The target is the energy transducer TonB from Erythrobacteraceae: MPLEQAQWARRIIENYPSRALRQEQEGRVQFTVTVGTNGRVNACRITKSSGFPILDDAACRGMERYARFEPALDRSGNPVEGSWSTAVVYAIN

The starting binder is a nanobody (VHH), numbered sequentially along its chain: QVQLVEYGGGSVQAGGYLRLSCVASGSISSIIAMGWYRQAPGKERELVASIVLGRLEFYADSVKGRFTISRDNAKNTVYLQMNSLKPEDTAVYYCAAALDPSVPYTYWGQGTQVTVSS

A model of the two together, with the target as the first chain:
Amino acid sequence: MPLEQAQWARRIIENYPSRALRQEQEGRVQFTVTVGTNGRVNACRITKSSGFPILDDAACRGMERYARFEPALDRSGNPVEGSWSTAVVYAIN
Amino acid sequence: QVQLVEYGGGSVQAGGYLRLSCVASGSISSIIAMGWYRQAPGKERELVASIVLGRLEFYADSVKGRFTISRDNAKNTVYLQMNSLKPEDTAVYYCAAALDPSVPYTYWGQGTQVTVSS
């Protein structure tokens, strides 16, 4: 489960790469993250590109840097690795 | 305060589709995140999908590639498009909303039944 999603989600959403913003590149990046036993993202894989590699990279780097999750638990309550499917929409308002 | 009402539940055959909607009313300008949870009989309530600030989407592994969450700010409505439905998706689906990033989902709808027959 993502912990306190809005606190770190804003940092990811606002980290719009400046070159992409200047060139008016917009898109939805779909990706899967692997969440380690410490609640941090330790792997990120694009599952559907936005069409712009700079946005795809920004999404994955943002998740690795800022995202915090409650780790998955096994039947004994011990933290285990887990995964989440996620998407980020980059749009110019 | 915020009130949430779910619509769109029903019965479908496996492989079918449904779209749930959740209409928010009240002090809705403060909503920072909305999500869908589900609870099957005898099981704990589980997160299905959430959307934060209208831009960041999360999906449970069990629904990835099949379900899509979206938000229509003009209608104060969040949707759950459910495709390729399976019998294990049978549950009561609840809409939830959060107003404060440090507090988990505080507001909940009454739920809508989804039944998928094989």
């Amino acid at each position: 489960m993502p912990l306190e999603q809005a606190q770190w989600a804003r940092r990811i959403i606002e980290n719009y790469p400046s070159r992409a913003l200047r060139q008016e590149q917009e898109g939805r990046v779909q990706f899967t993250v692997t969440v380690g036993t410490n609640g941090r993202v330790n792997a990120c894989r694009i599952t559907k590109s936005s069409g712009f590699p700079i946005l795809d990279d920004a999404a994955c780097r943002g998740m690795e840097r800022y995202a915090r999750f409650e780790p998955a638990l096994d039947r004994s309550g011990n933290p285990v690795e887990g995964s989440w499917s996620t998407a980020v929409v980059y749009a110019i308002n | 305060q915020v009130q949430l009402v779910e619509y769109g539940g029903g019965s479908v055959q496996a492989g079918g589709y449904l779209r749930l909607s959740c209409v928010a009313s009240g002090s809705i300008s403060s909503i920072i995140a909305m999500g869908w949870y589900r609870q099957a009989p005898g099981k704990e309530r589980e997160l299905v999908a959430s959307i934060v600030l209208g831009r960041l989407e999360f999906y449970a592994d069990s629904v990835k590639g099949r379900f899509t969450i979206s938000r229509d700010n003009a209608k104060n409505t969040v949707y759950l498009q459910m495709n390729s439905l399976k019998p294990e998706d049978t549950a009561v689906y609840y809409c939830a909303a959060a107003l404060d990033p440090s507090v988990p989902y505080t507001y909940w709808g009454q739920g809508t039944q989804v039944t998928v027959s094989s």

Nothing here is measured in the laboratory: the structures are computed, and each effect is judged from a model's assessment of the predicted interface.

The first variant carries Leu53→Glu in CDR2, where the leucine rests against the target's Arg10 and Ile13. The edit is predicted to be very harmful, and the starting design remains the parent sequence. The model finds no reliable binding pose. Although glutamate might pair with Arg10, losing the nonpolar cover for Ile13 probably matters more.

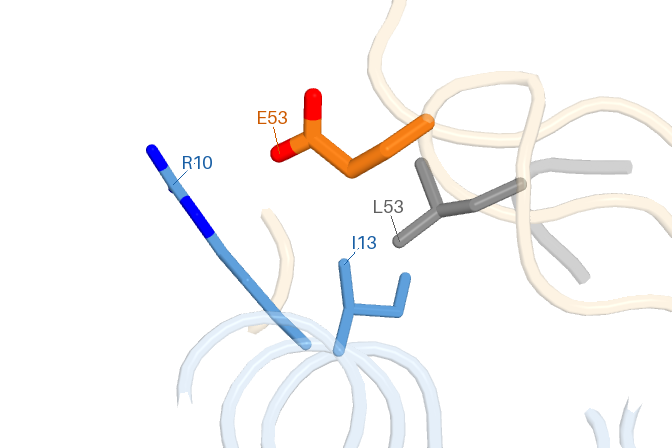
Leu53→Glu beside Arg10 and Ile13, with the old side chain in gray, the new one in orange and target residues in blue. Each close-up shows one of several predicted models, with close polar atoms joined by dashes; the discussion ignores those that don't recur across predictions.

Val52→Thr alters the neighboring CDR2 residue, which lies on Gln5, Ala6 and Ala9 of a target helix. By the model, this variant is far less likely to bind, and it is dropped. No dependable pose emerges. Threonine is close to valine in shape, so the likely problem is a hydroxyl group in a snug, largely nonpolar spot.

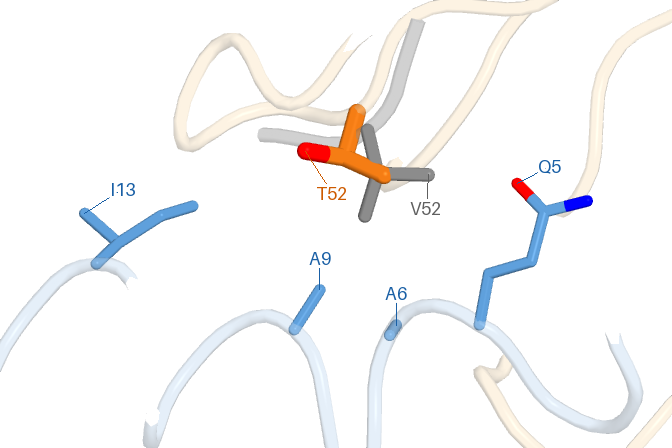
Val52→Thr laid onto the parent's pose, with target Gln5, Ala6, Ala9 and Ile13.

Pro104→Ser changes a CDR3 residue with no steady hold on the target. It is predicted to be helpful and enters the parent sequence. Serine makes no lasting contact either, but binder Pro101 gains a backbone hydrogen bond to target Ala6, and Leu53 reaches target Ala9, while some other packing on the helix is lost. Removing the proline may let the loop settle differently.

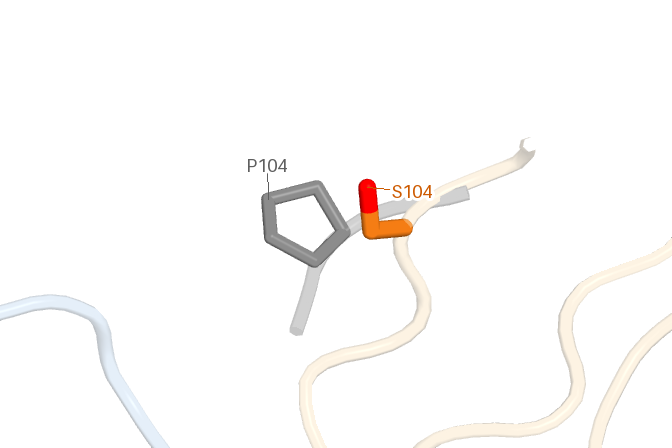
Pro104→Ser, with no target residue near enough to be drawn.

Phe58→Trp is paired with Pro101→Ser. Phe58 in CDR2 packs against the target's Trp8, Phe69 and Thr86, and Pro101 makes the backbone bond to Ala6. The pair is predicted to be harmful and is not kept. Tryptophan additionally reaches target Met63 and Trp84, but Ser101 lets go, and binder Leu56 loses target Val88. The larger ring may displace its neighbor, though either edit could be responsible.

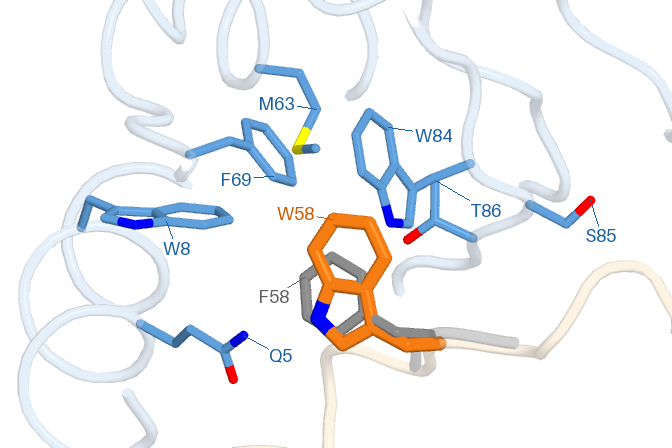
Phe58→Trp among target Trp8, Met63, Phe69, Trp84 and Thr86.

Leu56→Ile and Phe58→Leu change two CDR2 residues that both touch target Trp8, with Leu56 also meeting Ala9 and Val88. The model rates this variant less likely to bind, so the parent sequence stands. Ile56 shifts toward target Ile12 and Ile13, and Leu58 toward Pro2 and Gln5. Neither now covers Trp8, a plausible cause of the decline.

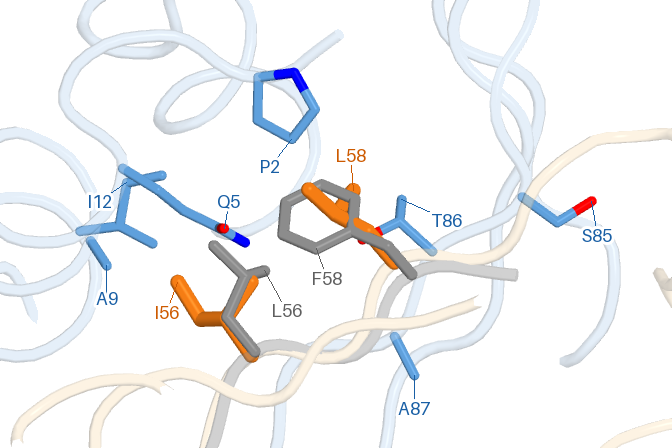
Leu56→Ile and Phe58→Leu near target Pro2, Gln5, Ala9, Ile12 and Thr86.

The next variant combines Leu53→Asn, Arg55→Val and Ser102→Arg. Leu53 covers target Ala9, Arg10 and Ile13, while Ser102 in CDR3 only grazes Glu4 and Gln5. Arg55 in CDR2 packs on target Ile13 and Val89 and forms hydrogen bonds with the Val89 backbone and Asn93. The combination is predicted to be very harmful and is discarded. Asn53 hardly meets the helix, Val55 keeps the backbone bond but loses Asn93 and the packing on Val89, and Arg102 only brushes Glu4. Thinner packing around Ile13 may explain the loss.

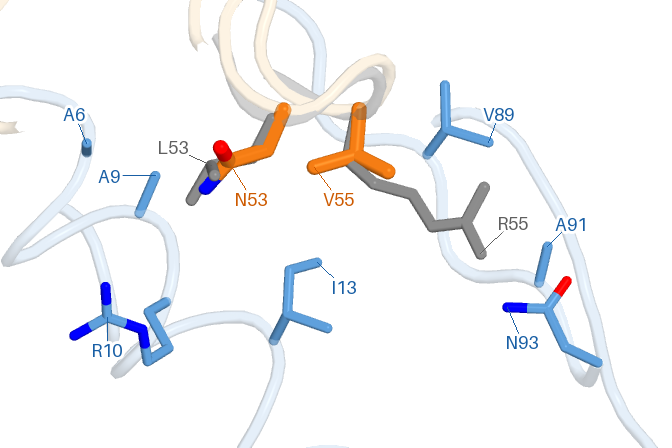
Leu53→Asn and Arg55→Val with target Ala9, Arg10, Ile13, Val89 and Asn93.

Leu53→Met alters the same helix contact and comes with Tyr59→Phe. Tyr59 in CDR2 hydrogen-bonds to target Arg28, packs on Ser85 and pairs with its backbone. Binding is less likely, by the model, and neither edit is retained. Met53 keeps Arg10 and Ile13 but not Ala9, and Phe59 keeps only the backbone bond. Both the leucine's shape and the tyrosine's hydroxyl may contribute.

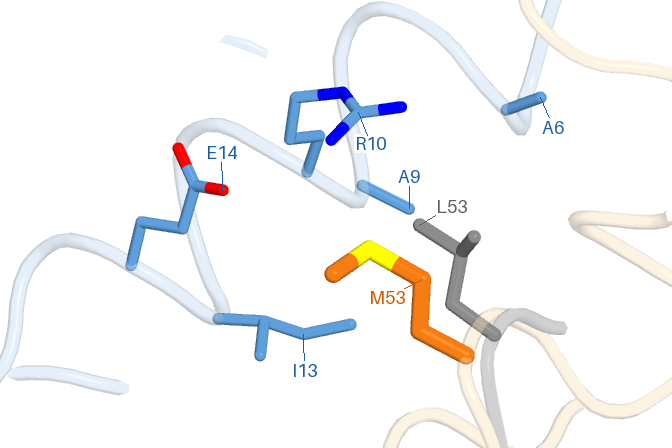
Leu53→Met beside target Ala9, Arg10 and Ile13.

Tyr59→Trp changes that tyrosine, next to target Arg28 and Ser85, on its own. It is predicted to be harmful and is set aside. The indole keeps Ser85 and spreads over target Gln30, Thr86 and Ala87, but the bond to Arg28 disappears, as does that between binder Pro101 and target Ala6. Broader contact apparently does not compensate.

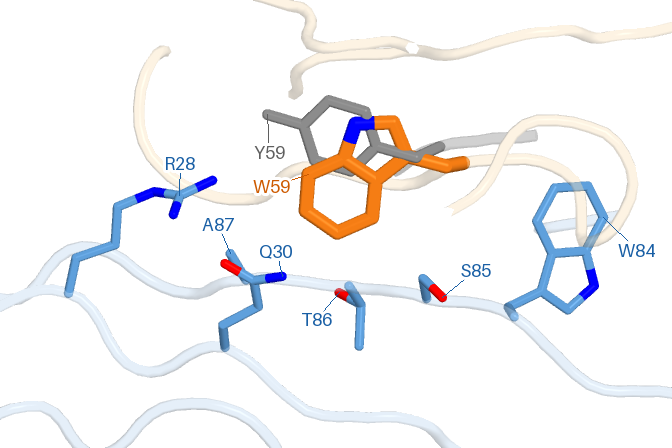
Tyr59→Trp with target Arg28, Gln30, Ser85, Thr86 and Ala87.

Val52→Gly is combined with Arg55→Lys. In this parent sequence Val52 only skims target Ala9 and Ile13, while Arg55 engages Ile13, Val89 and Asn93. The model finds the variant much less likely to bind, and it is abandoned. It cannot be docked with confidence. Glycine may loosen CDR2, and lysine may not reproduce arginine's contacts, but the effects cannot be separated.

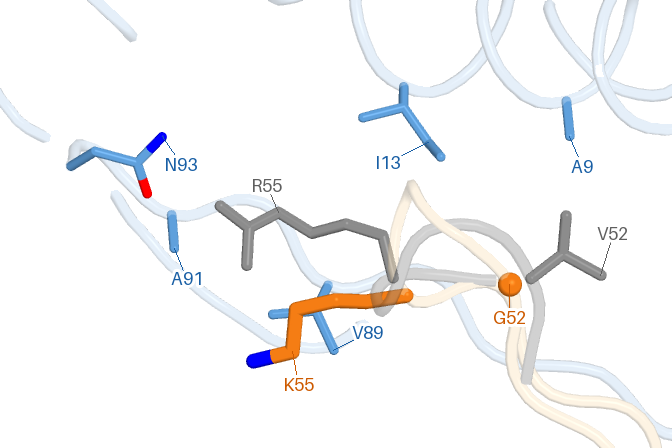
Val52→Gly and Arg55→Lys laid onto the parent's pose, with target Ala9, Ile13, Val89 and Asn93.

Leu56→Phe, Phe58→Leu and Val103→Pro are made together. Leu56 touches target Trp8, Ala9 and Val88, Phe58 touches Trp8, Phe69 and Thr86, and Val103 in CDR3 touches Gln5. The set is predicted to be helpful, and all three edits join the parent sequence. Phe56 keeps the leucine's partners and adds target Ile13 and Met63. Leu58 lies on Pro2, Phe69 and Trp84, and Pro103 on Glu4. Since Leu58 also appears in the unfavorable Ile56 variant, it may work best when a ring at 56 covers Trp8. The Pro101 backbone bond is lost again, so it seems dispensable.

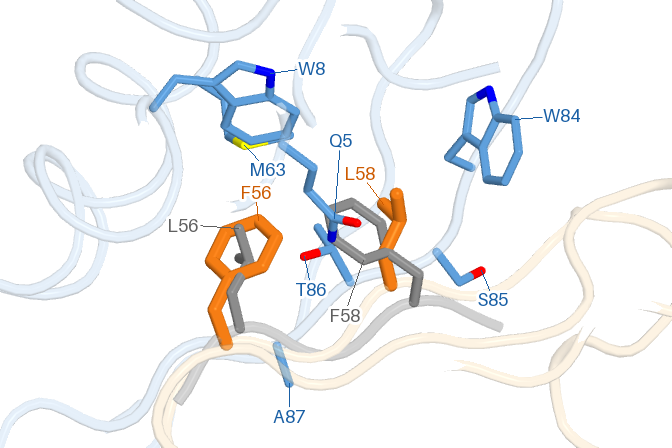
Leu56→Phe and Phe58→Leu with target Trp8, Met63, Trp84 and Thr86.

Phe56→Leu and Leu58→Tyr replace the ring on target Trp8, Ile13 and Met63 and the leucine on Pro2, Phe69 and Trp84. Together they are predicted to be very harmful, leaving the parent sequence unchanged. Leu56 no longer reaches Ile13 or Met63, and Tyr58 gains Trp8 and Thr86 but loses Trp84. An aromatic ring at 58 seems a poor substitute for one at 56.

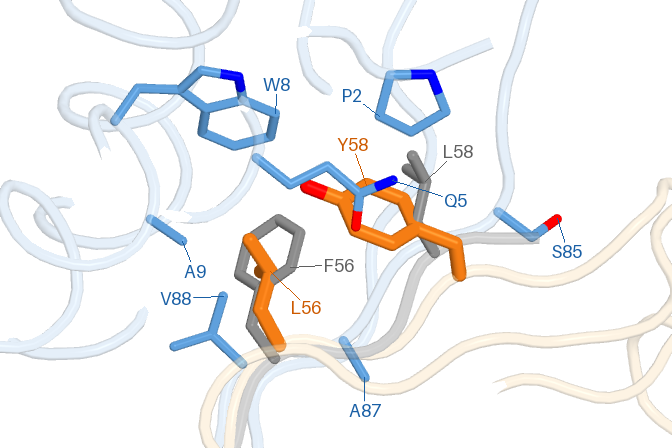
Phe56→Leu and Leu58→Tyr near target Pro2, Gln5, Trp8, Ala9 and Val88.

Another variant carries Ile32→Val, Glu57→Pro and Tyr59→Glu. Ile32 in CDR1 touches target Ala6, and Tyr59 pairs with Ser85. Glu57 in CDR2 forms a salt bridge with target Arg28 and backbone hydrogen bonds with Thr86 and Ala87. By the model, binding becomes far less likely, and the edits are rejected. No credible pose remains. Proline lacks both a charge and a backbone NH, so it could disrupt the pairing with the target strand, although the other edits may share the blame.

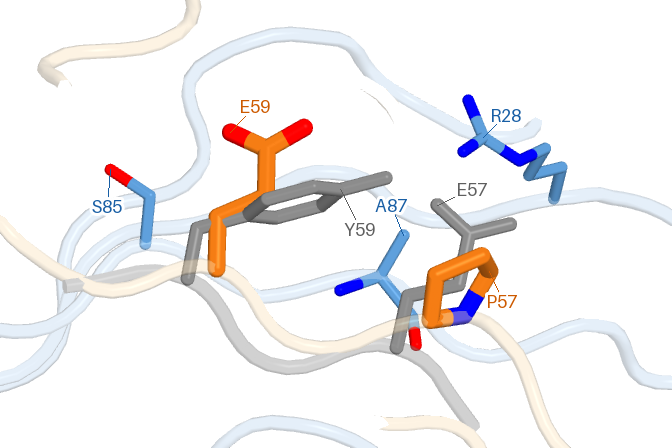
Glu57→Pro and Tyr59→Glu laid onto the parent's pose, with target Arg28, Ser85 and Ala87.

Val52→Gln, Phe56→Trp and Asp100→Tyr affect the valine on target Gln5, Ala6 and Ala9, the ring beside Trp8, and a CDR3 salt bridge to Arg10. The trio is predicted to be severely harmful and is not adopted. The model cannot settle on a complex. Crowding at the helix and removal of the salt bridge are both possible causes.

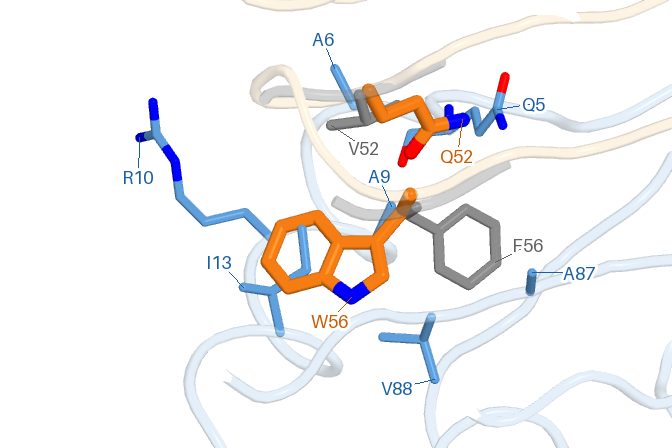
Val52→Gln and Phe56→Trp laid onto the parent's pose, with target Gln5, Ala6, Ala9, Ile13 and Val88.

Ile32→Leu changes the CDR1 residue resting on target Ala6. It is predicted to be harmless but brings no clear gain, so the parent sequence keeps isoleucine. Leucine holds Ala6 and also touches Arg10, and binder Tyr105 gains a hydrogen bond to target Gln5. This position appears to accept either isomer.

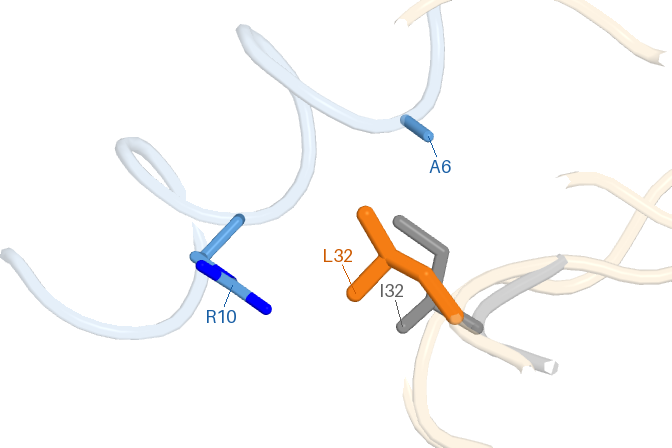
Ile32→Leu beside target Ala6 and Arg10.

Ala98→Val and Ser102→Asp alter CDR3 residues that have no stable target contact. This variant is more likely to bind, by the model, and becomes the parent sequence. Val98 packs on target Leu3, while Asp102 stays unengaged. The binder's framework Tyr37 moves from target Met1 to Pro2 and Leu3 and hydrogen-bonds to the Leu3 backbone, as binder Leu47 releases Met1 and Pro2. A better seat for the target's N-terminus is a likely reason, though neither edit is tested alone.

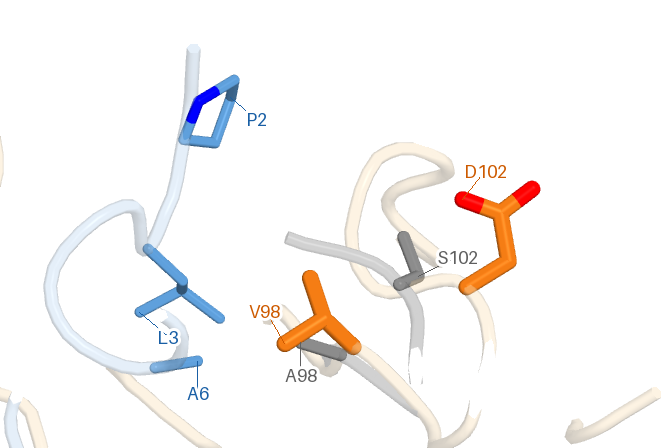
Ala98→Val and Ser102→Asp with target Pro2, Leu3 and Ala6.

Arg55→Ile replaces the residue that packs on target Ile13 and Val89 and bonds to the Val89 backbone. The edit is predicted to be harmful and is not carried forward. Isoleucine preserves these same contacts, so they do not explain the result.

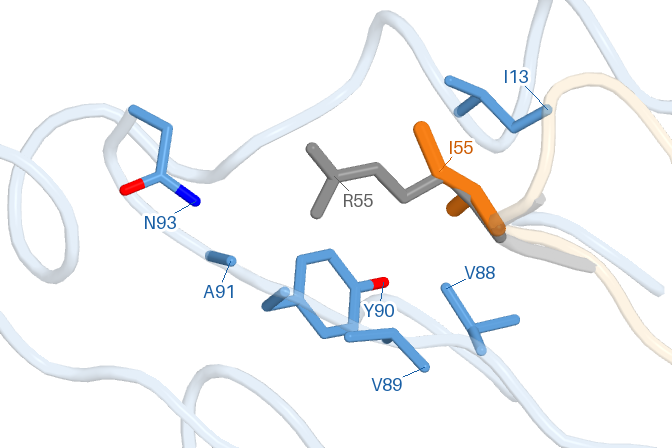
Arg55→Ile with target Ile13, Val89, Ala91 and Asn93.

Ser50→Gly, Leu53→Asn and Leu58→Phe all fall in CDR2. Ser50 hydrogen-bonds to target Gln5, Leu53 covers Arg10 and Ile13, and Leu58 meets Gln5, Phe69 and Trp84. The model makes this variant less likely to bind, and the parent sequence is retained. Gly50 loses the hydrogen bond, Asn53 makes only glancing contact, and Phe58 keeps Trp84 but trades Gln5 and Phe69 for Met1, Leu3 and Ala6. A looser grip on the helix may be responsible.

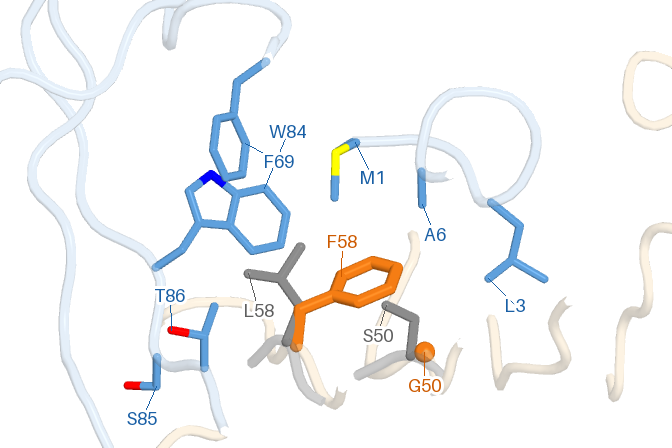
Ser50→Gly and Leu58→Phe near target Met1, Leu3, Ala6, Phe69 and Trp84.

Phe56→Ile removes the ring that touches target Trp8, Ala9, Ile13, Met63 and Val88. A strongly harmful effect is predicted, and phenylalanine stays. Isoleucine picks up Ile12 but loses Trp8 and Met63. As the only edit, it isolates the value of Phe56, whose ring probably reaches parts of this hydrophobic groove that shorter side chains miss.

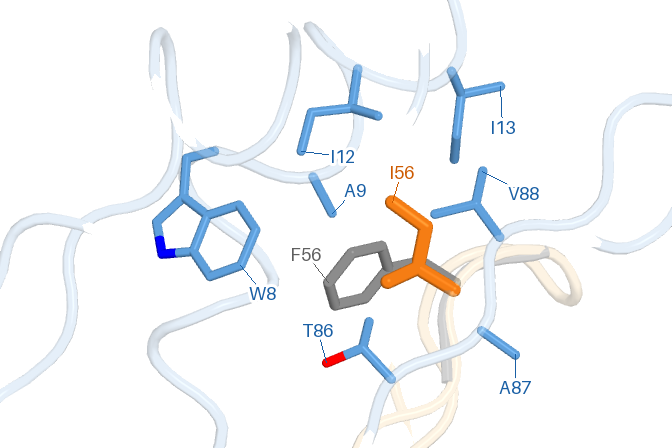
Phe56→Ile with target Trp8, Ala9, Ile12, Ile13 and Val88.

Val52→Leu and Glu57→Pro change the valine on target Gln5, Ala6 and Ala9 and the glutamate bound to Arg28, Thr86 and Ala87. The variant is far less likely to bind, by the model, and is not kept. No trustworthy pose is found. Leucine may crowd the helix and proline may break the strand pairing, and either could suffice.

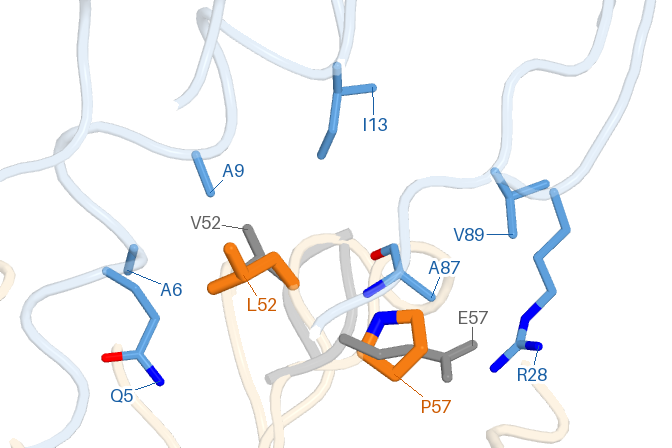
Val52→Leu and Glu57→Pro laid onto the parent's pose, with target Gln5, Ala6, Ala9, Arg28 and Ala87.

The best design carries Leu56→Phe, Phe58→Leu, Ala98→Val, Ser102→Asp, Val103→Pro and Pro104→Ser. By the model, it is far more likely to bind than the starting design, and its interface is predicted with confidence: QVQLVEYGGGSVQAGGYLRLSCVASGSISSIIAMGWYRQAPGKERELVASIVLGRFELYADSVKGRFTISRDNAKNTVYLQMNSLKPEDTAVYYCAAVLDPDPSYTYWGQGTQVTVSS

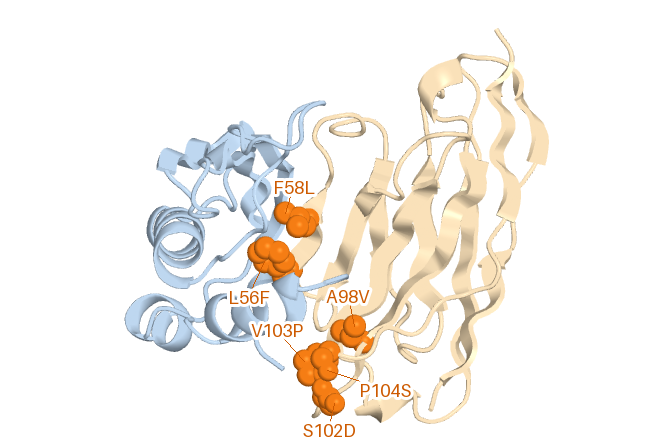
The whole final complex, with the target in pale blue, the binder in pale orange and side chains that differ from the start as orange spheres.

Against this target, the predictions favor a CDR2 that pairs with the strand from Ser85 to Val89 while packing on the helix from Gln5 to Ile13. On the strand side, they favor binder Arg55, Glu57 and Tyr59, whose backbones make the pairing, with Glu57 also bridging to target Arg28. On the helix side, they favor phenylalanine at binder position 56, against target Trp8 and Met63, accompanied by leucine at 58 and the nonpolar Val52 and Leu53. Binder Ser50 and Asp100 supply polar contacts to target Gln5 and Arg10, though neither is tested alone. Binder Val98 and Tyr37 seat target Leu3, position 32 accepts isoleucine or leucine, and serine is preferred to proline at 104.

The predictions disfavor polar side chains at 52 and 53, isoleucine at 55 or 56, and tryptophan at 59. Every variant that replaces Val52 or puts proline at 57 loses a reliable pose, although most of these carry other edits too. Extra contacts from a larger side chain do not by themselves improve predicted binding.